The surface covered by this antibody Fv is a mostly helical stretch, running on into a loop and a strand, of a stress-response A/B barrel domain-containing protein from Geodermatophilaceae. All the structures and binding changes here were computed, not measured.

Target: MLRHVVLFTWTEDTDPATRAATIAALRRLPEEVGGMTSFAIGPDLGLREGNAHTALVADFPDEEAYRGYATDERHLAVIAEHVTPHLAARSAVQYEVPTP

Starting design: VH: QVQLVESGGGVVRPGRSLRLSCAASGFRFFIYSMNWVRQAPGKGLEWVAYILIFGEFMYYRDSVKGRFTISRDDSKNTLYLQMNSLRTEDTAVYYCARTNLLINSKGRFSFVMDVWGLGTTVTVSS VL: DIVMTQSPLSLSVTPGEPASISCRSSQSILKDGESNYLDWYLQKPGHSPQLLIYLGSTRFSGVPDRFSGSGSGTEYTLKISRVEAEDVGVYYCMQSLQFPYTFGQGTKLEIK

Backbone model:
């Protein structure tokens, strides 16, 4: 099973309502695009200085399912419309996790 | 001012290598997919390679697959094309082009090459 | 690969008169019955290409309204209602439905 993790840092001029709207748009991806076995997104709790602002975690059955999601035009349209206008930095990793 | 400037072209013999660079300025490079497109002397446009936003996936025309490698360094706002095992048919002006996602008034999306560089010339001759 | 075929390959047009360029794809480039992934580019003499039309019929920002695109599926047309001197160059259609992206052969438009 493949776990995809993305950390987002938003620009300073991105207000809380805009961050919430971006999270809401990304939260629709399981329904609109699919391919994952689990999907979660949420804001950082502020427990440490210097943390990223939002984390997305999605699990896929295999690399082919992840590739289908990552290259899907509906996913890329959400990114272009809602994410990239407000994005200051992005980090991502994909790693293997045990199948339950 | 949005700009793409290619460099690294030259005259080389068949079987040699060249690395092309495309320097981006005036826009946030890291949030765009990028292309290389070439044009042989007196000929039409030919798409060569594509690298997805964030550098996650790459696509190539069949005639360059295995010989050319597209890459990007988002910290330097630079796109690259490593061209190995060059052939005379690779002789062309090479353009880099930015892919942008546009939305029309009907809400339909398209990926378009909205910004092009000036080109750099590669000549492969014996 | 999707083959794009343009006709004519060359046009000579009197200023102020209309011009029409056809583009045919070897398979449908209409996605989901809604979106025609056909773009038109112009390459003026000595310049790099510039986008004119996307999604078959949508004008890119700053493109004059004398340019229009139409068509669906496998048959597409670029029309210029009144050709001006600055319209000289080579026009390319391109499909962006799938990789590899493919261009037509180009149509050279000249004045007179």
């Amino acid at each position: 099973m493949l776990r995809h993790v993305v950390l987002f840092t938003w620009t300073e001029d991105t207000d809380p309502a805009t961050r919430a709207a971006t999270i809401a748009a990304l939260r629709r991806l399981p329904e609109e695009v699919g391919g994952m076995t689990s999907f979660a997104i949420g804001p950082d709790l502020g427990l440490r200085e210097g943390n990223a602002h939002t984390a997305l975690v999605a699990d896929f059955p295999d690399e082919e399912a992840y590739r289908g999601y990552a290259t899907d035009e509906r996913h890329l349209a959400v990114i272009a419309e809602h994410v990239t206008p407000h994005l200051a930095a992005r980090s991502a990793v994909q790693y293997e996790v045990p199948t339950p | 001012q949005v700009q793409l400037v290619e460099s690294g072209g030259g005259v080389v013999r068949p079987g040699r290598s060249l690395r092309l660079s495309c320097a981006a300025s005036g826009f946030r490079f890291f949030i765009y997919s990028m292309n290389w497109v070439r044009q042989a002397p007196g000929k039409g446009l030919e798409w060569v390679a594509y690298i997805l936003i964030f550098g996650e996936f790459m696509y190539y025309r069949d005639s360059v697959k295995g010989r050319f490698t597209i890459s990007r360094d988002d910290s330097k706002n630079t796109l690259y094309l490593q061209m190995n095992s060059l052939r005379t048919e690779d002789t062309a002006v090479y353009y880099c082009a930015r892919t942008n996602l546009l939305i029309n008034s009907k809400g339909r999306f398209s990926f378009v090459m909205d910004v092009w560089g000036l080109g750099t010339t590669v000549t492969v001759s014996s | 690969d999707i083959v794009m075929t343009q006709s004519p390959l060359s046009l000579s047009v009197t200023p102020g008169e209309p011009a029409s360029i056809s583009c045919r794809s070897s398979q449908s480039i209409l996605k989901d019955g809604e979106s025609n992934y056909l773009d038109w580019y112009l390459q003026k003499p000595g310049h790099s290409p510039q986008l004119l039309i996307y999604l078959g019929s949508t004008r890119f920002s700053g493109v004059p309204d004398r340019f229009s695109g139409s068509g669906s599926g496998t048959e597409y047309t670029l029309k210029i209602s009144r050709v001006e001197a600055e319209d000289v160059g080579v026009y390319y259609c391109m499909q962006s439905l799938q990789f590899p992206y493919t261009f037509g052969q180009g149509t050279k438009l000249e004045i007179k």

Binder residues carry H: or L: for the heavy or light chain, and target residues have no prefix. Numbering is sequential along each chain and follows no antibody scheme.

At the start, H:Arg28, H:Phe30 and H:Ile31 of CDR-H1 covered the region around Thr84 and Leu87. In CDR-H2, H:Leu52 touched Leu76, H:Phe54 lay against Leu87 and Arg90, H:Glu56 paired with Arg90, and H:Phe57 rested on Arg67, Ala70 and Thr71. CDR-H3 covered the helix from Glu73 to Ala80, and L:Lys31 formed a salt bridge with Glu73.

The H:Phe30Trp variant seemed, in the prediction, to bind more strongly than the starting design. The phenylalanine had reached only Leu87, whereas tryptophan also lay across Ala88 and Ala89 in the strand. Small alanine side chains probably left a surface that the broader indole could cover. This became the working design.

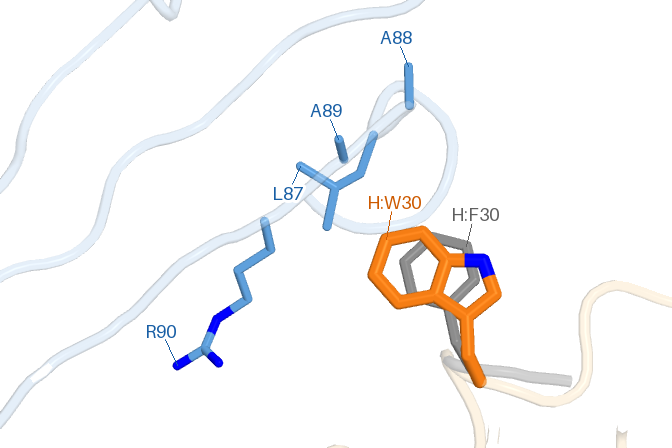
H:Phe30Trp beside Leu87, Ala88, Ala89 and Arg90, with the old side chain in gray, the new one in orange and target residues in blue. Here and below, any dashes link polar atoms that lie close in one sampled model; the discussion ignores those that don't recur across predictions.

Honestly, the L:Tyr37Lys mutant looked like an improvement in predicted binding. This CDR-L1 tyrosine had only grazed Glu73, while lysine formed a salt bridge with it. Giving that carboxylate a second positive partner alongside L:Lys31 was the likely benefit, and the mutation was carried forward.

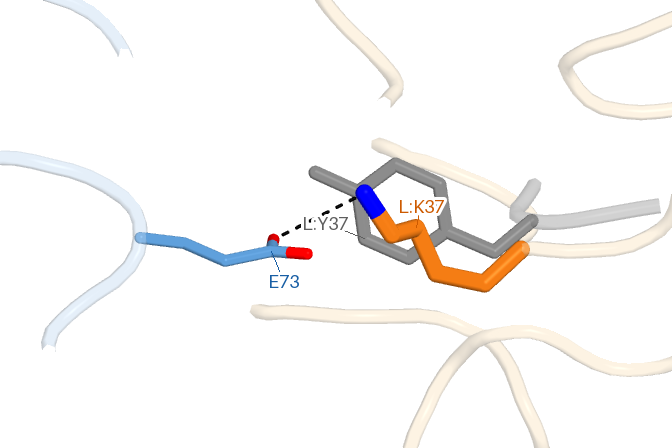
L:Tyr37Lys beside the target's Glu73.

With H:Trp30Phe/H:Ile103Val/L:Tyr101Leu in place, computed binding was weaker than for the working design. Phenylalanine gave up Ala88 and Ala89, valine lost the isoleucine's contact with Glu81, and H:Leu101 and H:Phe111 came off Ala77. Neither residue at L:101 held a stable contact. Undoing the tryptophan plausibly contributed, though the other mutations may have too, and none was kept.

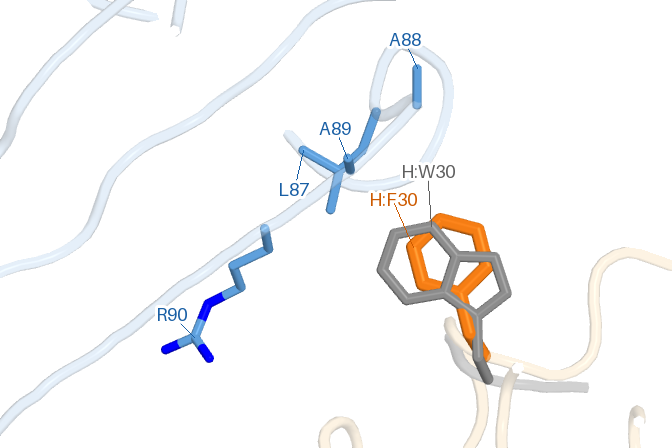
H:Trp30Phe with Leu87, Ala88, Ala89 and Arg90.

The H:Ile31Thr/H:Phe54Tyr/H:Glu56Phe variant appeared in the model to bind far less strongly than the working design. Threonine still touched Thr84, but tyrosine held only Arg90 and lost Leu87. Phenylalanine at H:56 traded the Arg90 salt bridge for glancing contact with Tyr66 and Ala70. A new contact between H:Ile53 and Ile79 evidently did not compensate. The set was dropped, with no way to single out one mutation.

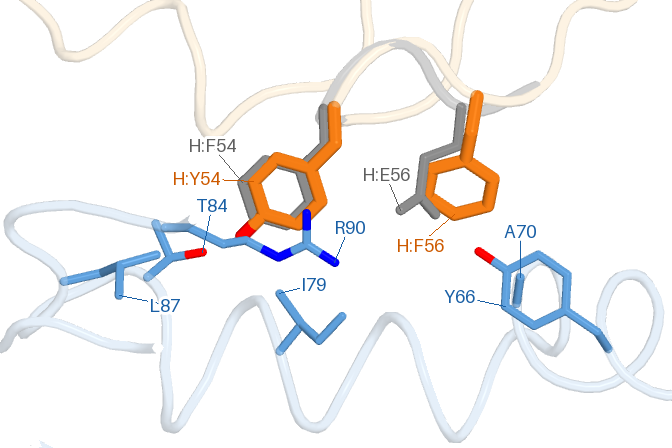
H:Phe54Tyr/H:Glu56Phe among Tyr66, Ala70, Ile79, Thr84, Leu87 and Arg90.

The H:Trp30Met/H:Leu101Lys/H:Phe111Ile mutant looked like a big step backward in the prediction and was discarded. Before the change, the tryptophan had covered Leu87 to Ala89, the leucine Ala77, Ala80 and Glu81, and the phenylalanine Glu73, Leu76 and Ala77. The variant could not be placed reliably on the target, so its contacts are unknown. Disturbing so much nonpolar packing at once may simply have been too much.

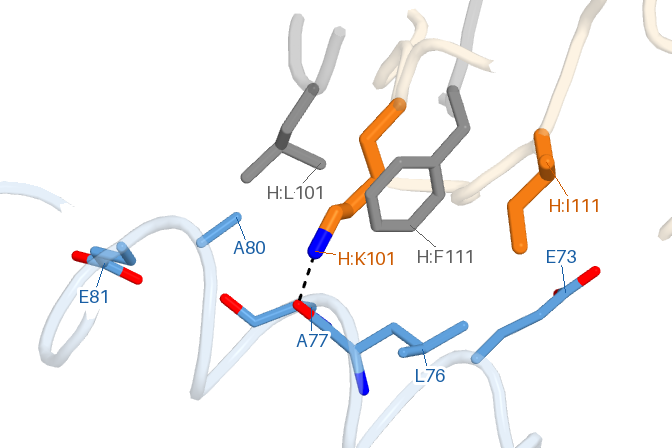
H:Leu101Lys/H:Phe111Ile with Glu73, Leu76, Ala77, Ala80 and Glu81.

With H:Phe57Leu in place, predicted binding was much weaker than for the working design. The ring had spread over Tyr66, Arg67, Ala70 and Thr71, and leucine retained only Arg67. H:Tyr59 picked up Thr71, but H:Leu101 and H:Ile103 lost Glu81. Hydrophobicity alone apparently could not replace a flat ring on this helix, so phenylalanine stayed.

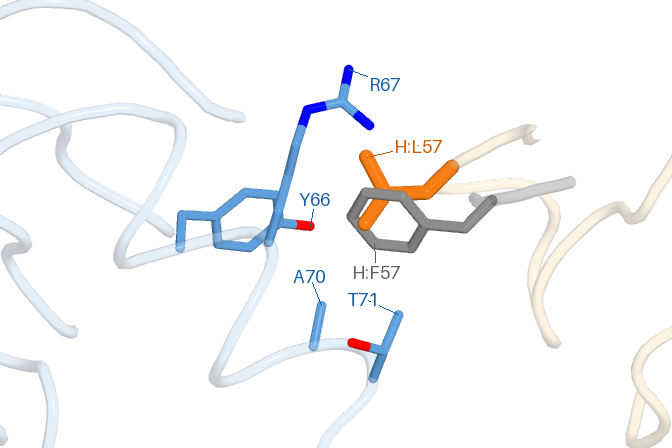
H:Phe57Leu against Tyr66, Arg67, Ala70 and Thr71.

It seemed from the calculation that the H:Phe57Glu variant bound less strongly than the working design. Glutamate touched Arg67 and Thr71 and made a salt bridge with Arg67, but no longer reached Tyr66 or Ala70. The charge pair may explain why it cost less than leucine, although it still fell short of the ring and was not kept.

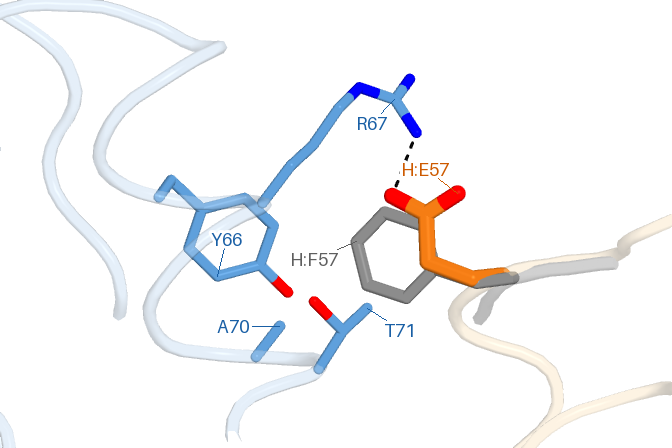
H:Phe57Glu against Tyr66, Arg67, Ala70 and Thr71.

Frankly, the H:Trp30Val/H:Leu52Ile/L:Lys37Ala mutant looked like a large loss in modelled binding. Valine lost hold of Leu87 to Ala89, and alanine could not pair with Glu73. Isoleucine kept Leu76 and added Thr71, while H:Glu56 swapped its Arg90 salt bridge for a hydrogen bond to Tyr66. Removing both earlier gains was the likeliest cause, and the working design was left alone.

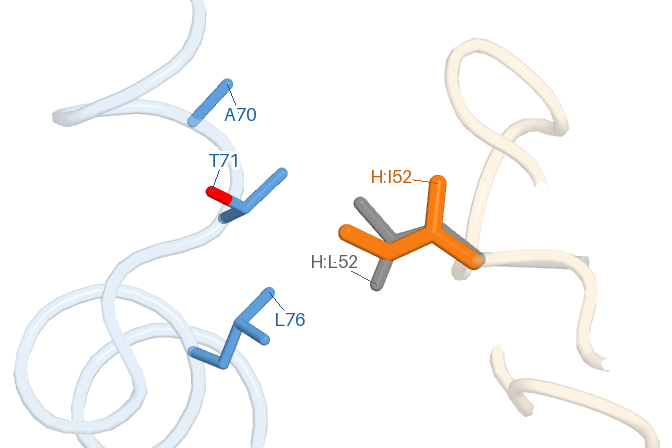
H:Leu52Ile near Ala70, Thr71 and Leu76.

With L:Ser96Pro in place, binding was expected to be about the same as for the working design. Serine and proline at this CDR-L3 position both just brushed Glu73, so there was presumably little to gain or lose. Serine was retained.

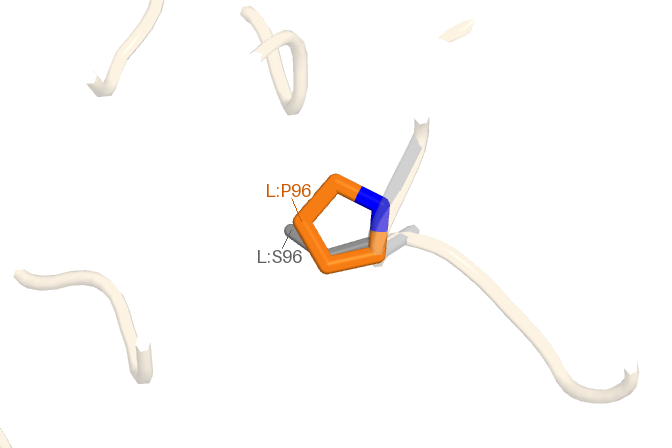
L:Ser96Pro, with no target residue close enough to draw.

The H:Phe111Ile variant seemed, as modelled, to bind far less strongly than the working design. This CDR-H3 ring had sat on Glu73, Leu76 and Ala77, whereas isoleucine only skimmed the first two. H:Leu101 gained Leu76, H:Phe109 gained Arg74 and H:Glu56 hydrogen bonded to Tyr66, but H:Leu101 and H:Ile103 lost Glu81. The shorter, branched side chain probably could not fill the ring's space, and it was rejected.

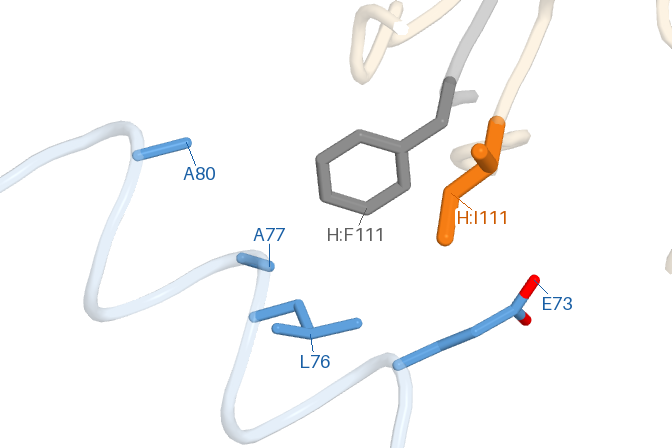
H:Phe111Ile facing Glu73, Leu76, Ala77 and Ala80.

Honestly, the L:Ser35Asn mutant looked like a wash in the prediction. Neither small polar side chain made lasting contact with the target from this CDR-L1 position, which fits the result. The mutation was not carried forward.

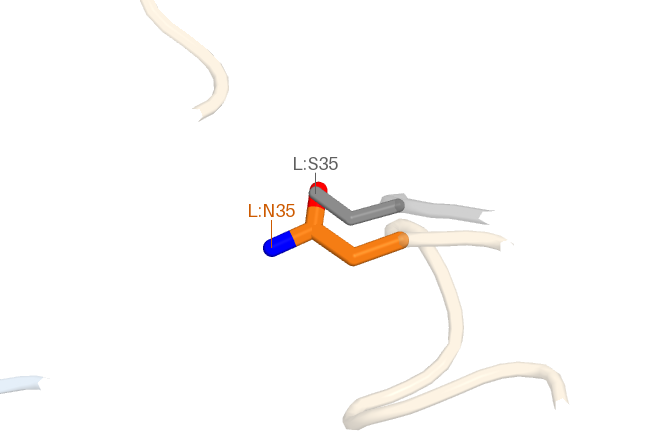
L:Ser35Asn, with no target residue within drawing range.

With H:Arg28Leu in place, computed binding was far weaker than for the working design. Arginine had hydrogen bonded to the backbone of Thr84 and Leu87, where the helix gives way to a loop. Leucine has no side-chain donor and made no stable contact, and a new contact between H:Phe109 and Arg74 did not make up for it. Exposed backbone carbonyls likely suited the long, positive arginine, which stayed.

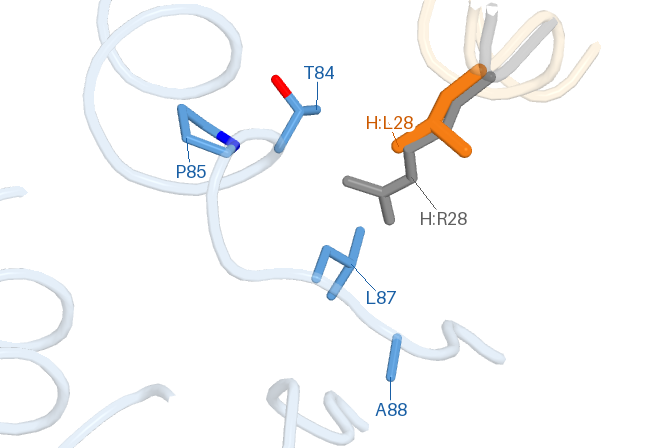
H:Arg28Leu beside Thr84, Pro85, Leu87 and Ala88.

It appeared from the prediction that the H:Phe57Tyr/H:Leu101Phe/H:Leu102Ala variant bound more strongly than the working design. Tyrosine kept Arg67 and Thr71 but not Tyr66 or Ala70. Phenylalanine at H:101 covered Ala77, Ala80 and Glu81, as leucine had, and H:102 made no stable contact in either form. Elsewhere, H:Glu56 gained a hydrogen bond to Tyr66 and H:Phe111 reached Ala80, while H:Phe54 lost Leu87 and H:Ile103 lost Glu81. These mixed changes do not clearly explain the gain. A larger ring over the alanines may have helped, but no mutation was tested alone, and all three entered the working design.

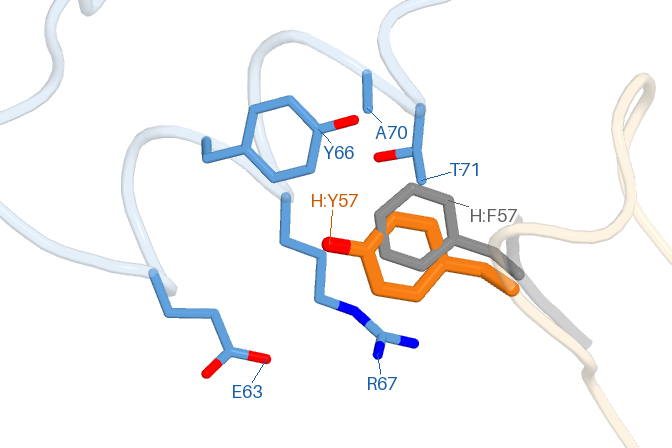
H:Phe57Tyr with Glu63, Tyr66, Arg67, Ala70 and Thr71.

The H:Met58Gln mutant looked like no real change in predicted binding and was not adopted. Neither side chain at this CDR-H2 position engaged the target steadily. H:Glu56 lost its salt bridge with Arg90, which suggests that this pair was not essential here.

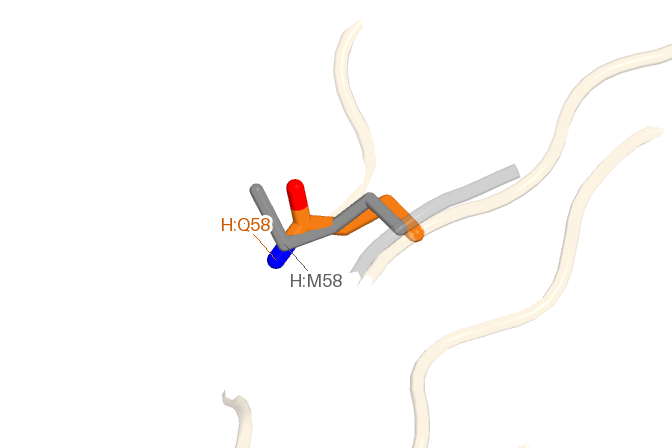
H:Met58Gln, with no target residue near enough to show.

With H:Glu56Asp/H:Phe111Pro/L:Ser96Thr in place, modelled binding was much weaker than for the working design. The shorter aspartate lost both the Tyr66 hydrogen bond and the Arg90 salt bridge. Proline gave up Leu76, Ala77 and Ala80 and only grazed Glu73, as both residues at L:96 did. H:Phe101 gained Glu73 and Leu76 but lost Glu81. Given the H:Phe111Ile result, the missing ring was probably a major cause, and the set was dropped.

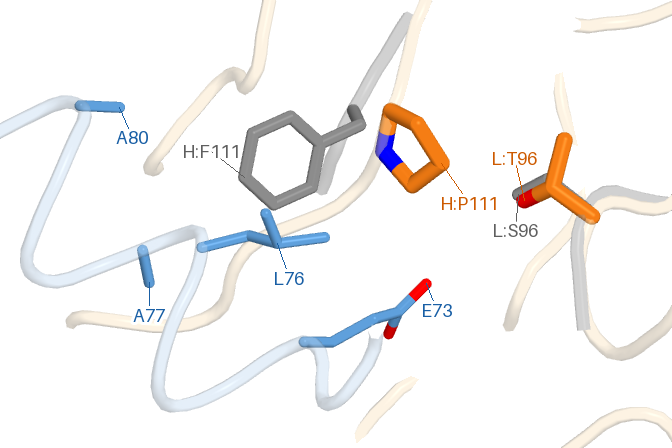
H:Phe111Pro/L:Ser96Thr with Glu73, Leu76, Ala77 and Ala80.

The best design overall carried H:Phe30Trp/H:Phe57Tyr/H:Leu101Phe/H:Leu102Ala/L:Tyr37Lys. It was predicted to bind far better than the start, with a confidently modelled interface.

Final design: VH: QVQLVESGGGVVRPGRSLRLSCAASGFRFWIYSMNWVRQAPGKGLEWVAYILIFGEYMYYRDSVKGRFTISRDDSKNTLYLQMNSLRTEDTAVYYCARTNFAINSKGRFSFVMDVWGLGTTVTVSS VL: DIVMTQSPLSLSVTPGEPASISCRSSQSILKDGESNKLDWYLQKPGHSPQLLIYLGSTRFSGVPDRFSGSGSGTEYTLKISRVEAEDVGVYYCMQSLQFPYTFGQGTKLEIK

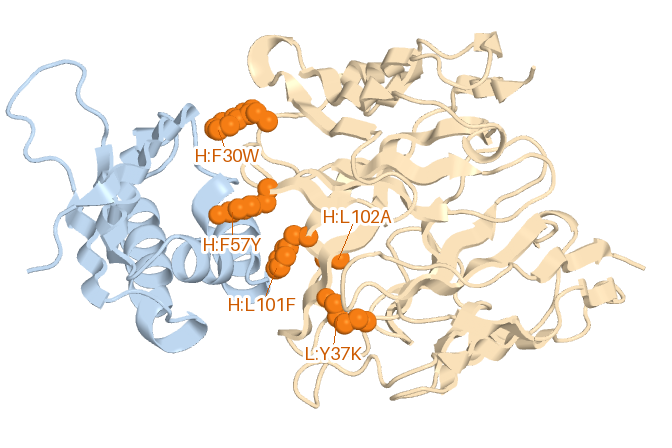
The whole final complex, with the target in pale blue, the binder in pale orange and side chains that differ from the start as orange spheres.

For this target, the predictions favored broad aromatic side chains over alanine-rich surfaces. That meant tryptophan at H:30 across Leu87 to Arg90, phenylalanine at H:111 on the helix from Glu73 to Ala80, and a ring at H:57 against Arg67 and Thr71. Tyrosine at H:57 and phenylalanine at H:101 were supported only as part of a combination. Around that packing, the predictions favored arginine at H:28 for the backbone of Thr84 and Leu87, and lysine at L:37 joining L:Lys31 at Glu73.

They argued against replacing the rings at H:57 or H:111 with aliphatic side chains, trading the H:57 ring for a salt bridge, shrinking H:30, or removing the hydrogen bond donor at H:28. The single mutations at L:35, L:96 and H:58, which had little or no contact with the target, left predicted binding about where it was.